The surface this nanobody covers, on a DUF5018 domain-containing protein, is made of several strands, the loops beside them and a small piece of helix. It offers a mix of hydrophobic side chains, polar side chains and exposed backbone.

The target sequence: MKRYIPLFGFLLLAFSSCLKSGLDENLPKFKDAQITDVFMEYRFEDPNSTSGGSPVVRVVTLNLTNKQFLKIEDHPGASTDSVVFDVTVPPASGSFTEAERAKVSTTNLVFMSNISTAATMSAVGSAPRPGAPGDFTQPQQYLVTAADGSTRTWTIRIANFIK

The starting nanobody: EVQLVESGGGVVQPGGSLRLSCAASGFTFGYYLLEWVRQAPGKGPEWVSSIFSNGNVTLYADSVKGRFTISRDNSKNTLYLQMNSLRPEDTALYYCARGKLPTSPDDKYKRDYSSQGTLVTVSS

Backbone model:
């Protein structure tokens, strides 16, 4: 929903939280191409609910913990930056039944992120498109493009998947 | 008194193998990310590989991927580097280091302890 909305909208809202200080000719250049936070969810069609003849899509937020960032600047010779984290599937509740929870695996997750102000993010190779369900059993790569056109490739890794 | 003590260096021909060990003491081994770093003669330090505290995640410099394998045995407080298909450009002083990756994107990574190093020489 709003949390899953295009990165530009979210980034502008976060940037707008700063106090206005008047016009400054030295406004920050948007050269950063960082992933600053990561999120995952599971989506499923609820068989007991419809809207306009189509099943309602439900969202289950996964709990991401132990987030750790590895930057190329600290590891010369690494080909990408990385974010590594644990994923915990919440207990079944309401429409997220035990039967539906049993289907959750690393093969069918939705990835989203916060990135640097005015940057964009796109999938590399076969990586699942941000905001769409896909397979995260193996590390996946994303290209973050800063407003000035510079880029960094980020690898997303699940260290532990806890159900 | 944190201690990291490496061993296993030596002279080997191109294409050969060596296994480095790093014995740790004076801290809770399983809480830390561990790394191998190398320094070739006349050059600055080069990161080689990292292994996360539980061993589930390993990272490699592109120059060693597919040839080197990092591992750890938390029950023995020991870090390993298996080096296969060695090349003359792998000649360096190899040392192990302890670190903790930042949990915030704004923080910098620091290696707070490192070993003295063991020399690996790859020459015919």

Both the structures and the binding changes described here are computed, not measured. Residues are numbered sequentially along each chain, without an antibody numbering scheme.

At the start, the binder's Phe52, Val57 and Leu59 lie across the target's Gln68, Leu70, Val84 and Ala159. Binder Trp47 rests on the target loop from His75 to Ala78, and binder Glu35 hydrogen-bonds to that histidine. The binder's third hypervariable loop, CDR3, follows the target from Gln68 to His75. Each design makes one or more swaps in the best binder so far, which we call the reference.

Introduced into the starting reference, L101Y produces a predicted loss in binding. Binder Leu101, in CDR3, sits against the target's Gln68, Phe69 and Leu70. A longer, rigid tyrosine may not fit there, but the variant cannot be placed on the target with confidence, so crowding is only a guess. Leucine stays.

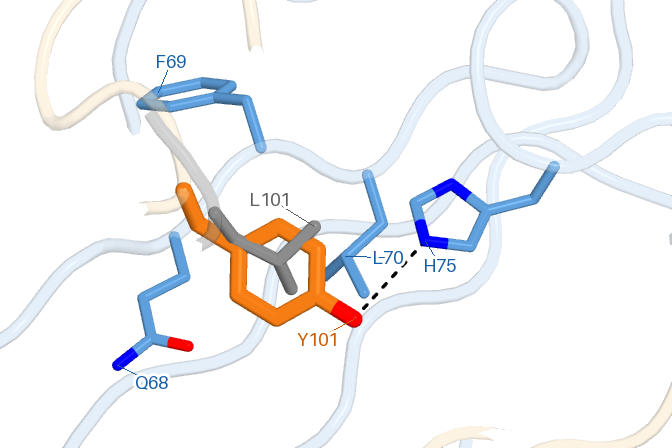
L101Y is shown with the old side chain in gray, the new one in orange, and target Gln68, Phe69, Leu70 and His75 in blue. Here and below, any dashes link polar atoms that lie close in one sampled model; the discussion ignores those that don't recur across predictions.

The predicted affinity of the S50Q variant, set against the reference, comes out behind. Binder Ser50 only grazes target His75, and the glutamine version has no reliable bound structure. Light contact need not mean spare room: a small side chain may be what this spot accommodates. The reference is unchanged.

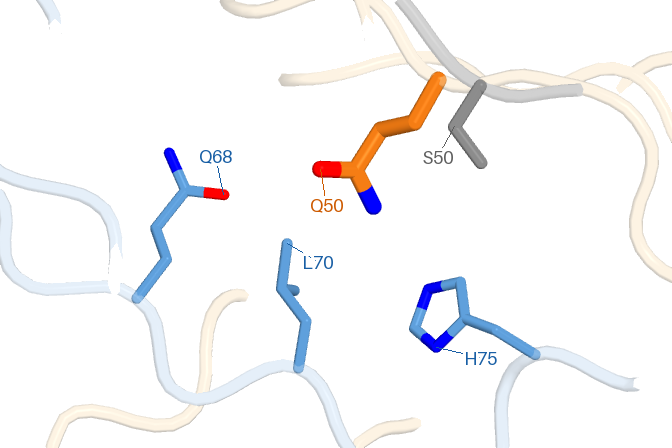
S50Q is shown beside target Gln68, Leu70 and His75.

The L59D swap seems to hurt modelled binding. Binder Leu59 meets target Leu70, one hydrophobic side chain against another. Aspartate would bring a charge that is costly to take out of water, a plausible cause of the loss, although its placement is too uncertain to check. The swap is dropped.

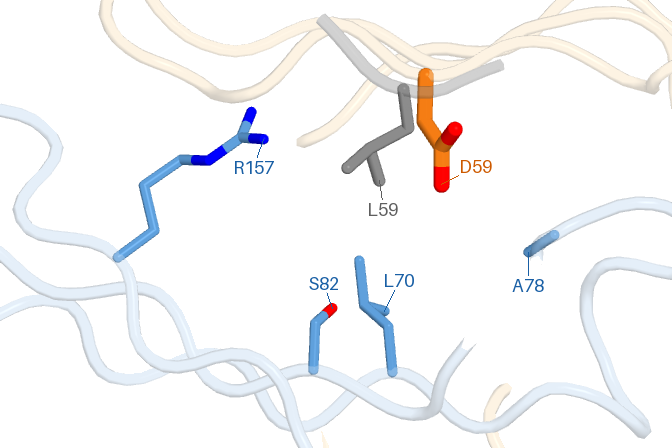
L59D appears with target Leu70, Ala78, Ser82 and Arg157.

The computed interaction between the target and the T103G variant benefits. Thr103, in the binder's CDR3, brushes target Lys67 and Phe69, while glycine makes no steady contact in this design. Elsewhere, binder Leu33 gains contact with target Leu70, and hydrogen bonds are lost from binder Asn56 to target Asn160 and between the backbones of binder Pro102 and target Phe69. That trade hardly explains a gain. Glycine allows backbone angles that threonine resists, so perhaps the loop settles more comfortably. This design becomes the reference.

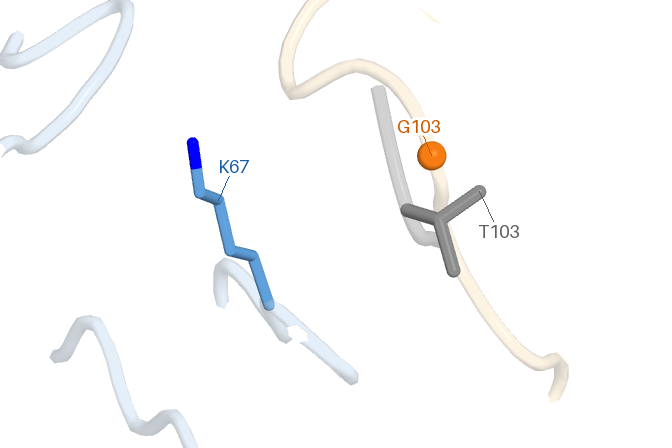
T103G is shown next to target Lys67.

Added to this reference, S53R produces a predicted gain in binding. Binder Ser53 lightly touches target Asn66. Arginine also reaches target Asp86, though both contacts are faint, and the bond from binder Asn56 to target Asn160 returns. The gain could reflect longer reach, charge attraction or that restored bond. Arg53 is carried forward with Gly103.

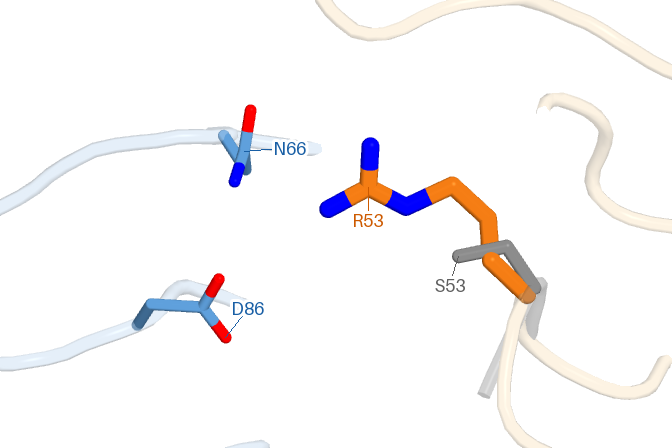
S53R is shown near target Asn66 and Asp86, with the old binder laid onto the new pose.

In modelled affinity, the F52L variant falls behind the reference. Binder Phe52 now spans target Gln68, Leu70 and Val84, whereas leucine reaches only Val84. Binder Leu101 picks up contacts with the other two, but the binder's Leu33, Val57 and Lys100 each give up an interaction. Being hydrophobic is apparently not enough here, and the broad, flat ring probably matters. Phenylalanine is kept.

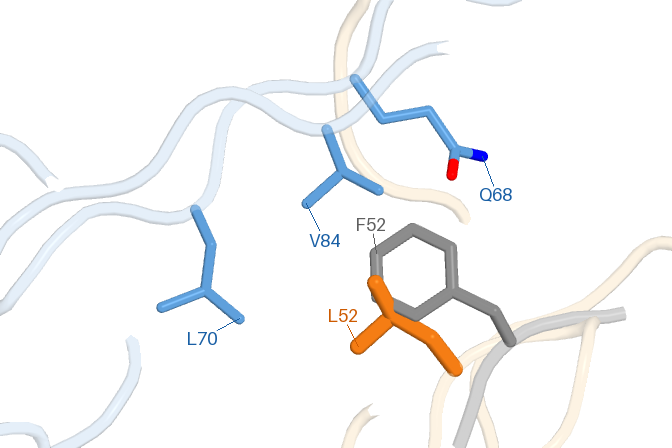
F52L appears among target Gln68, Leu70 and Val84.

The R111K swap seems to hurt predicted binding badly. Arg111, near the end of the binder's CDR3, hydrogen-bonds to the backbone of target Asp74, and with lysine no trustworthy complex emerges. Both residues are positive, so the loss suggests a need for arginine's reach or its flat array of hydrogen-bond donors. Arginine stays.

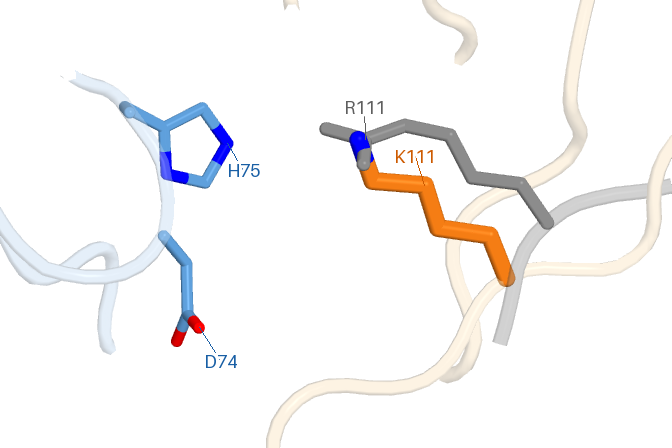
R111K is shown beside target Asp74 and His75.

The modelled interaction between the target and the P102S variant suffers greatly. Binder Pro102 lies against target Asn66 and Gln68 in the reference. Proline supplies both a nonpolar ring and a constrained backbone, and serine gives up both. Either might matter, since the variant's position on the target is unresolved. The reference holds.

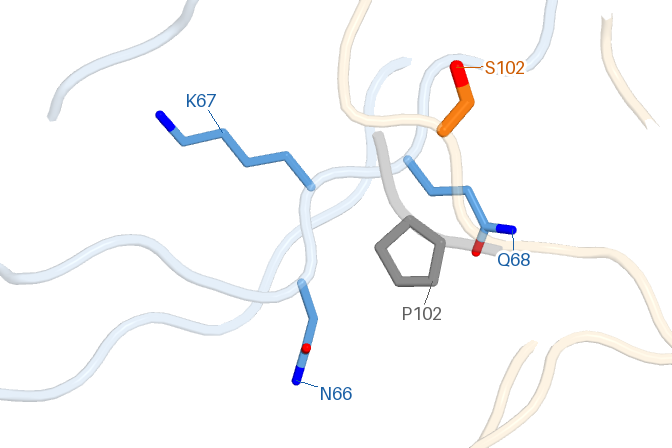
P102S appears with target Asn66, Lys67 and Gln68.

Introduced together, L33I+G103T produce a loss in computed binding. In the current reference, binder Leu33 contacts target Gln68 and Leu70, and binder Gly103 makes a backbone-to-backbone hydrogen bond with target Lys67. Isoleucine keeps no steady contact, and threonine merely skims target Lys67 and Phe69. The binder also shifts, exchanging several other contacts. Both new residues branch close to the backbone, which may be awkward here, but their effects cannot be separated. Neither is kept.

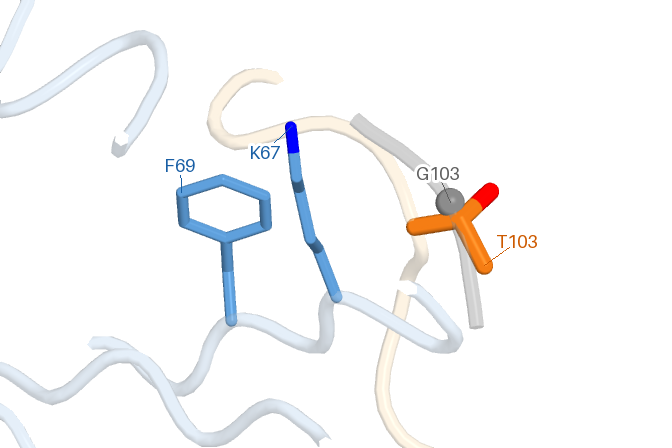
G103T is shown beside target Lys67 and Phe69.

The predicted affinity of the G103Q+R111Y variant comes out far behind the reference. These swaps replace two binder residues that hydrogen-bond to target backbone, Gly103 at Lys67 and Arg111 at Asp74. No dependable arrangement is found for the new side chains. The loss fits the earlier results at both positions without showing which costs more, and both swaps are discarded.

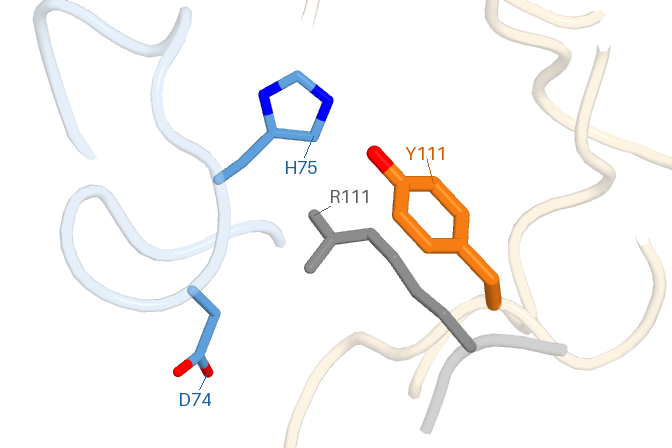
R111Y is shown next to target Asp74 and His75.

The G103T+D106S pair seems to hurt in the model. Threonine again loses the backbone bond to target Lys67, while binder position 106 has no lasting target contact as either aspartate or serine. The binder shifts, gaining contacts through its Leu101 and Pro102 and losing some through its Leu33, Phe52 and Ala61. Threonine is the natural suspect, given the earlier single swap at 103, but D106S may contribute. The reference stands.

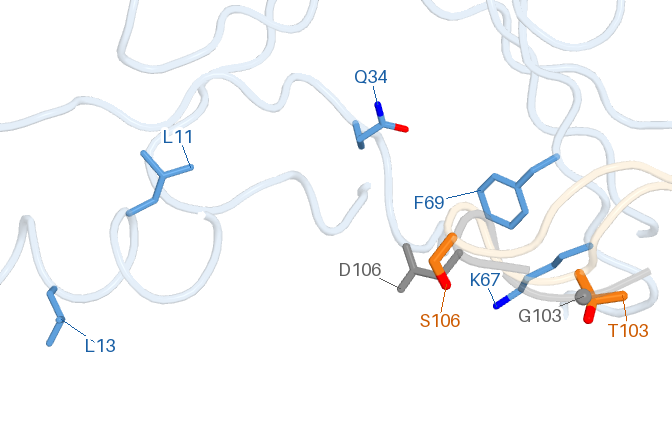
G103T+D106S appears with target residues including Gln34, Lys67 and Phe69.

The predicted interaction between the target and the K100P+S104N variant benefits greatly. Locally, little changes: the backbone of binder residue 100 still hydrogen-bonds to target Gln68, and binder residue 104 still just brushes target Phe69. Farther away, binder Tyr109 gains a hydrogen bond to target His75, and binder Ala61 leaves target Gly77. These contacts do not obviously account for so large a gain. Proline might hold CDR3 in a useful shape, or asparagine might favor a turn, but neither swap is tested alone. Both enter the reference.

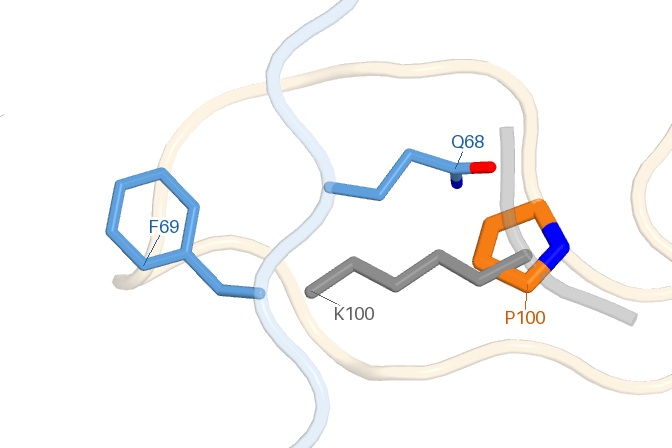
K100P is shown beside target Gln68 and Phe69.

Placed in the new reference, Y31I produces essentially no net change in predicted binding. Binder position 31, in the first hypervariable loop, holds no steady target contact with either side chain. Elsewhere, a salt bridge now present between binder Arg53 and target Asp86 disappears, as does a hydrogen bond from binder Lys65 to target Ser79, hinting that neither is decisive. Tyr31 remains.

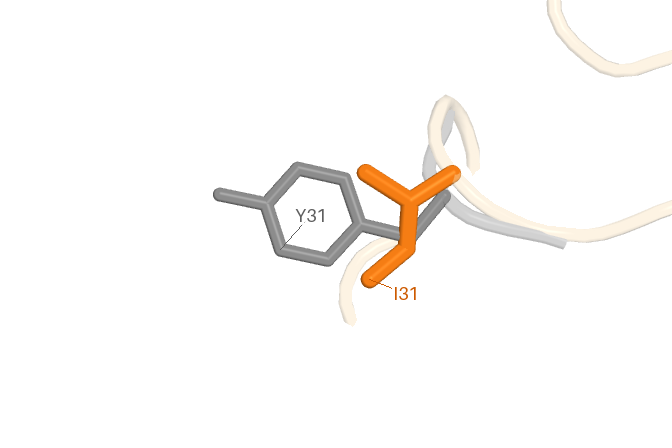
Y31I is shown with no target residue close enough to be drawn.

Set against the reference, the computed affinity of the Y109E variant comes out far behind. Binder Tyr109 lies against target Asp74 and His75 and hydrogen-bonds to the histidine. Glutamate keeps a hydrogen bond there, but loses the packing against His75 and puts a negative charge close to Asp74. Repulsion and the missing ring probably outweigh the surviving bond. Tyrosine is retained.

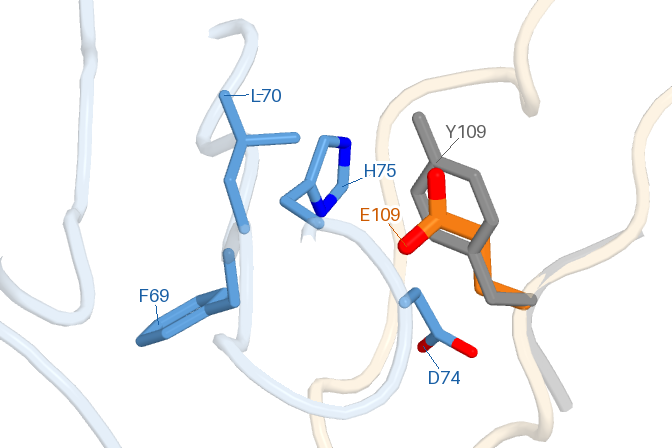
Y109E appears with target Phe69, Leu70, Asp74 and His75.

The R53L swap seems to do next to nothing to modelled binding. Binder Arg53 rests on target Asn66 and forms the salt bridge with target Asp86. Leucine loses the bridge but keeps the Asn66 contact, which binder Phe52 now shares. This suggests that arginine's earlier advantage over serine owes more to size than to charge. The reference keeps arginine.

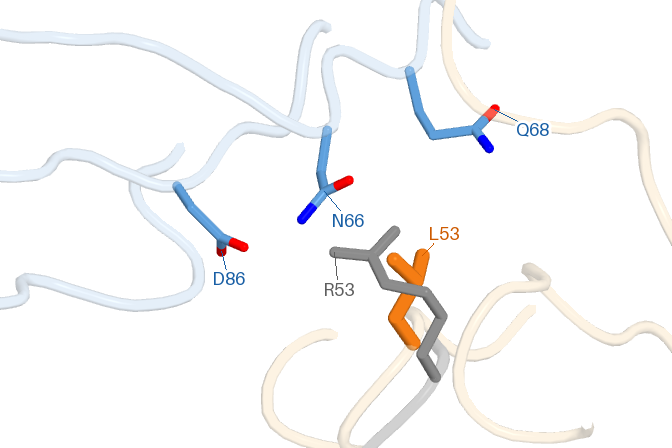
R53L is shown near target Asn66, Gln68 and Asp86.

The predicted interaction between the target and the P102L variant suffers heavily. Binder Pro102 fits closely against target Asn66 and Gln68, whereas leucine only glances off target Lys67 and Gln68. Neighboring contacts rearrange, including those of binder Arg53. Since both a small polar residue and a larger hydrophobic one fare much worse, proline's particular shape or stiffness is likely what counts. Proline stays.

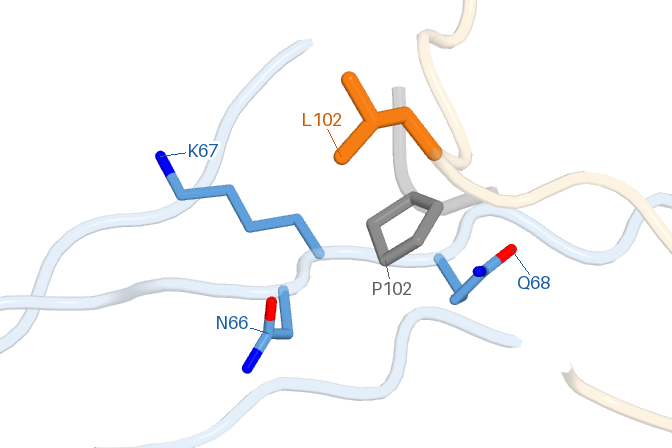
P102L appears beside target Asn66, Lys67 and Gln68.

Introduced into the reference, F52H produces a loss in predicted binding. Histidine keeps binder Phe52's contact with target Val84 and adds target Ala159, but lets go of target Gln68 and Leu70. Leucine loses the same partners, which supports the inference that this position needs to span the patch. A smaller, more polar ring appears unable to, and the swap is set aside.

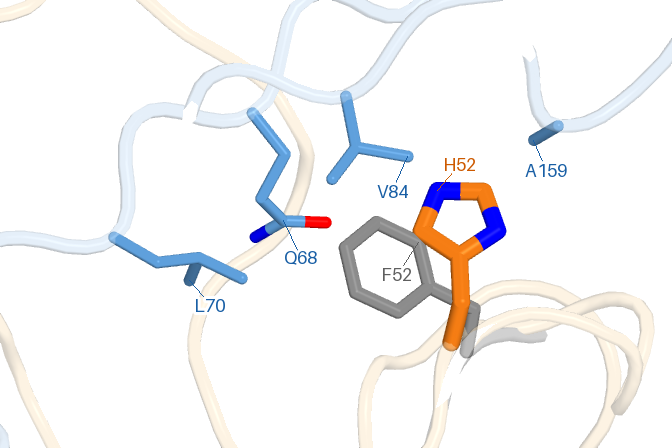
F52H is shown among target Gln68, Leu70, Val84 and Ala159.

The expected affinity of the S50K+P105N variant comes out far behind the reference. Binder Ser50 lightly touches target Leu70 and His75. Binder Pro105 nestles against target Thr36 and Phe69, and its backbone hydrogen-bonds to target Lys71. Lysine may crowd the first site and asparagine may loosen the second, but with two swaps and no credible bound structure, the cause stays open. Neither is adopted.

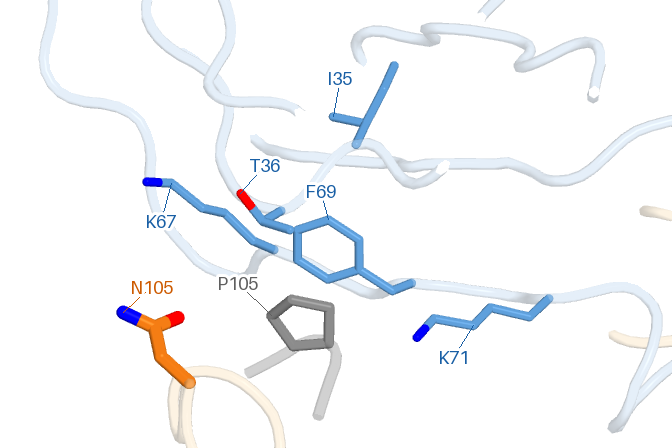
P105N is shown near target Ile35, Thr36, Lys67, Phe69 and Lys71, with the variant laid onto the earlier design's pose.

The best design overall carries S53R+K100P+T103G+S104N. It is predicted to bind far better than the starting nanobody, and its interface is modelled with confidence.

Its sequence: EVQLVESGGGVVQPGGSLRLSCAASGFTFGYYLLEWVRQAPGKGPEWVSSIFRNGNVTLYADSVKGRFTISRDNSKNTLYLQMNSLRPEDTALYYCARGPLPGNPDDKYKRDYSSQGTLVTVSS

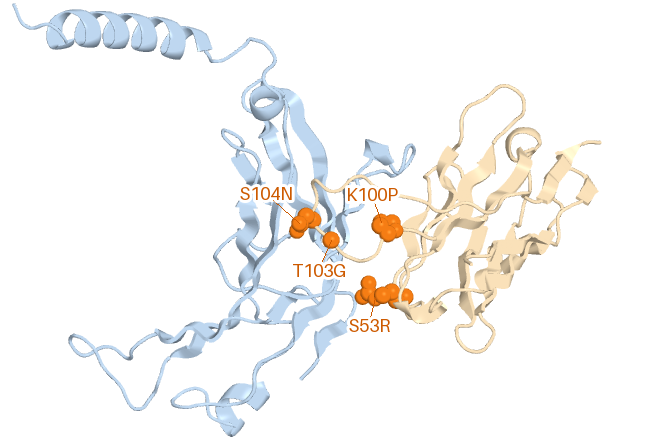
The whole final complex is shown with the target in pale blue, the binder in pale orange, and the side chains that differ from the start as orange spheres.

On this target, the predictions favor a CDR3 shaped to follow the stretch from Asn66 to Lys71 and hydrogen-bond to it through the binder's backbone. In the binder, that means proline at 102, glycine in preference to threonine at 103, and leucine in preference to tyrosine at 101. Pro100 and Asn104 are favored as a pair. Pro105 is well placed, though it is only ever replaced alongside another swap.

Around target Asp74 and His75, the predictions favor binder Tyr109 for packing and hydrogen bonding, and binder Arg111 for reaching the backbone. A negative charge at 109 is one to avoid, and even lysine is a poor substitute at 111. Binder Glu35, Trp47, Asn56, Val57 and Asp62 also hold contacts in both the starting and final complexes, but their preferences are untested.

Over target Gln68, Leu70 and Val84, the favored cover is broad and hydrophobic: binder Phe52 rather than leucine or histidine, and binder Leu59 rather than aspartate. Binder position 50 appears best left small. Position 53 seems to want a side chain large enough to lie against target Asn66, with arginine and leucine predicted to serve about equally.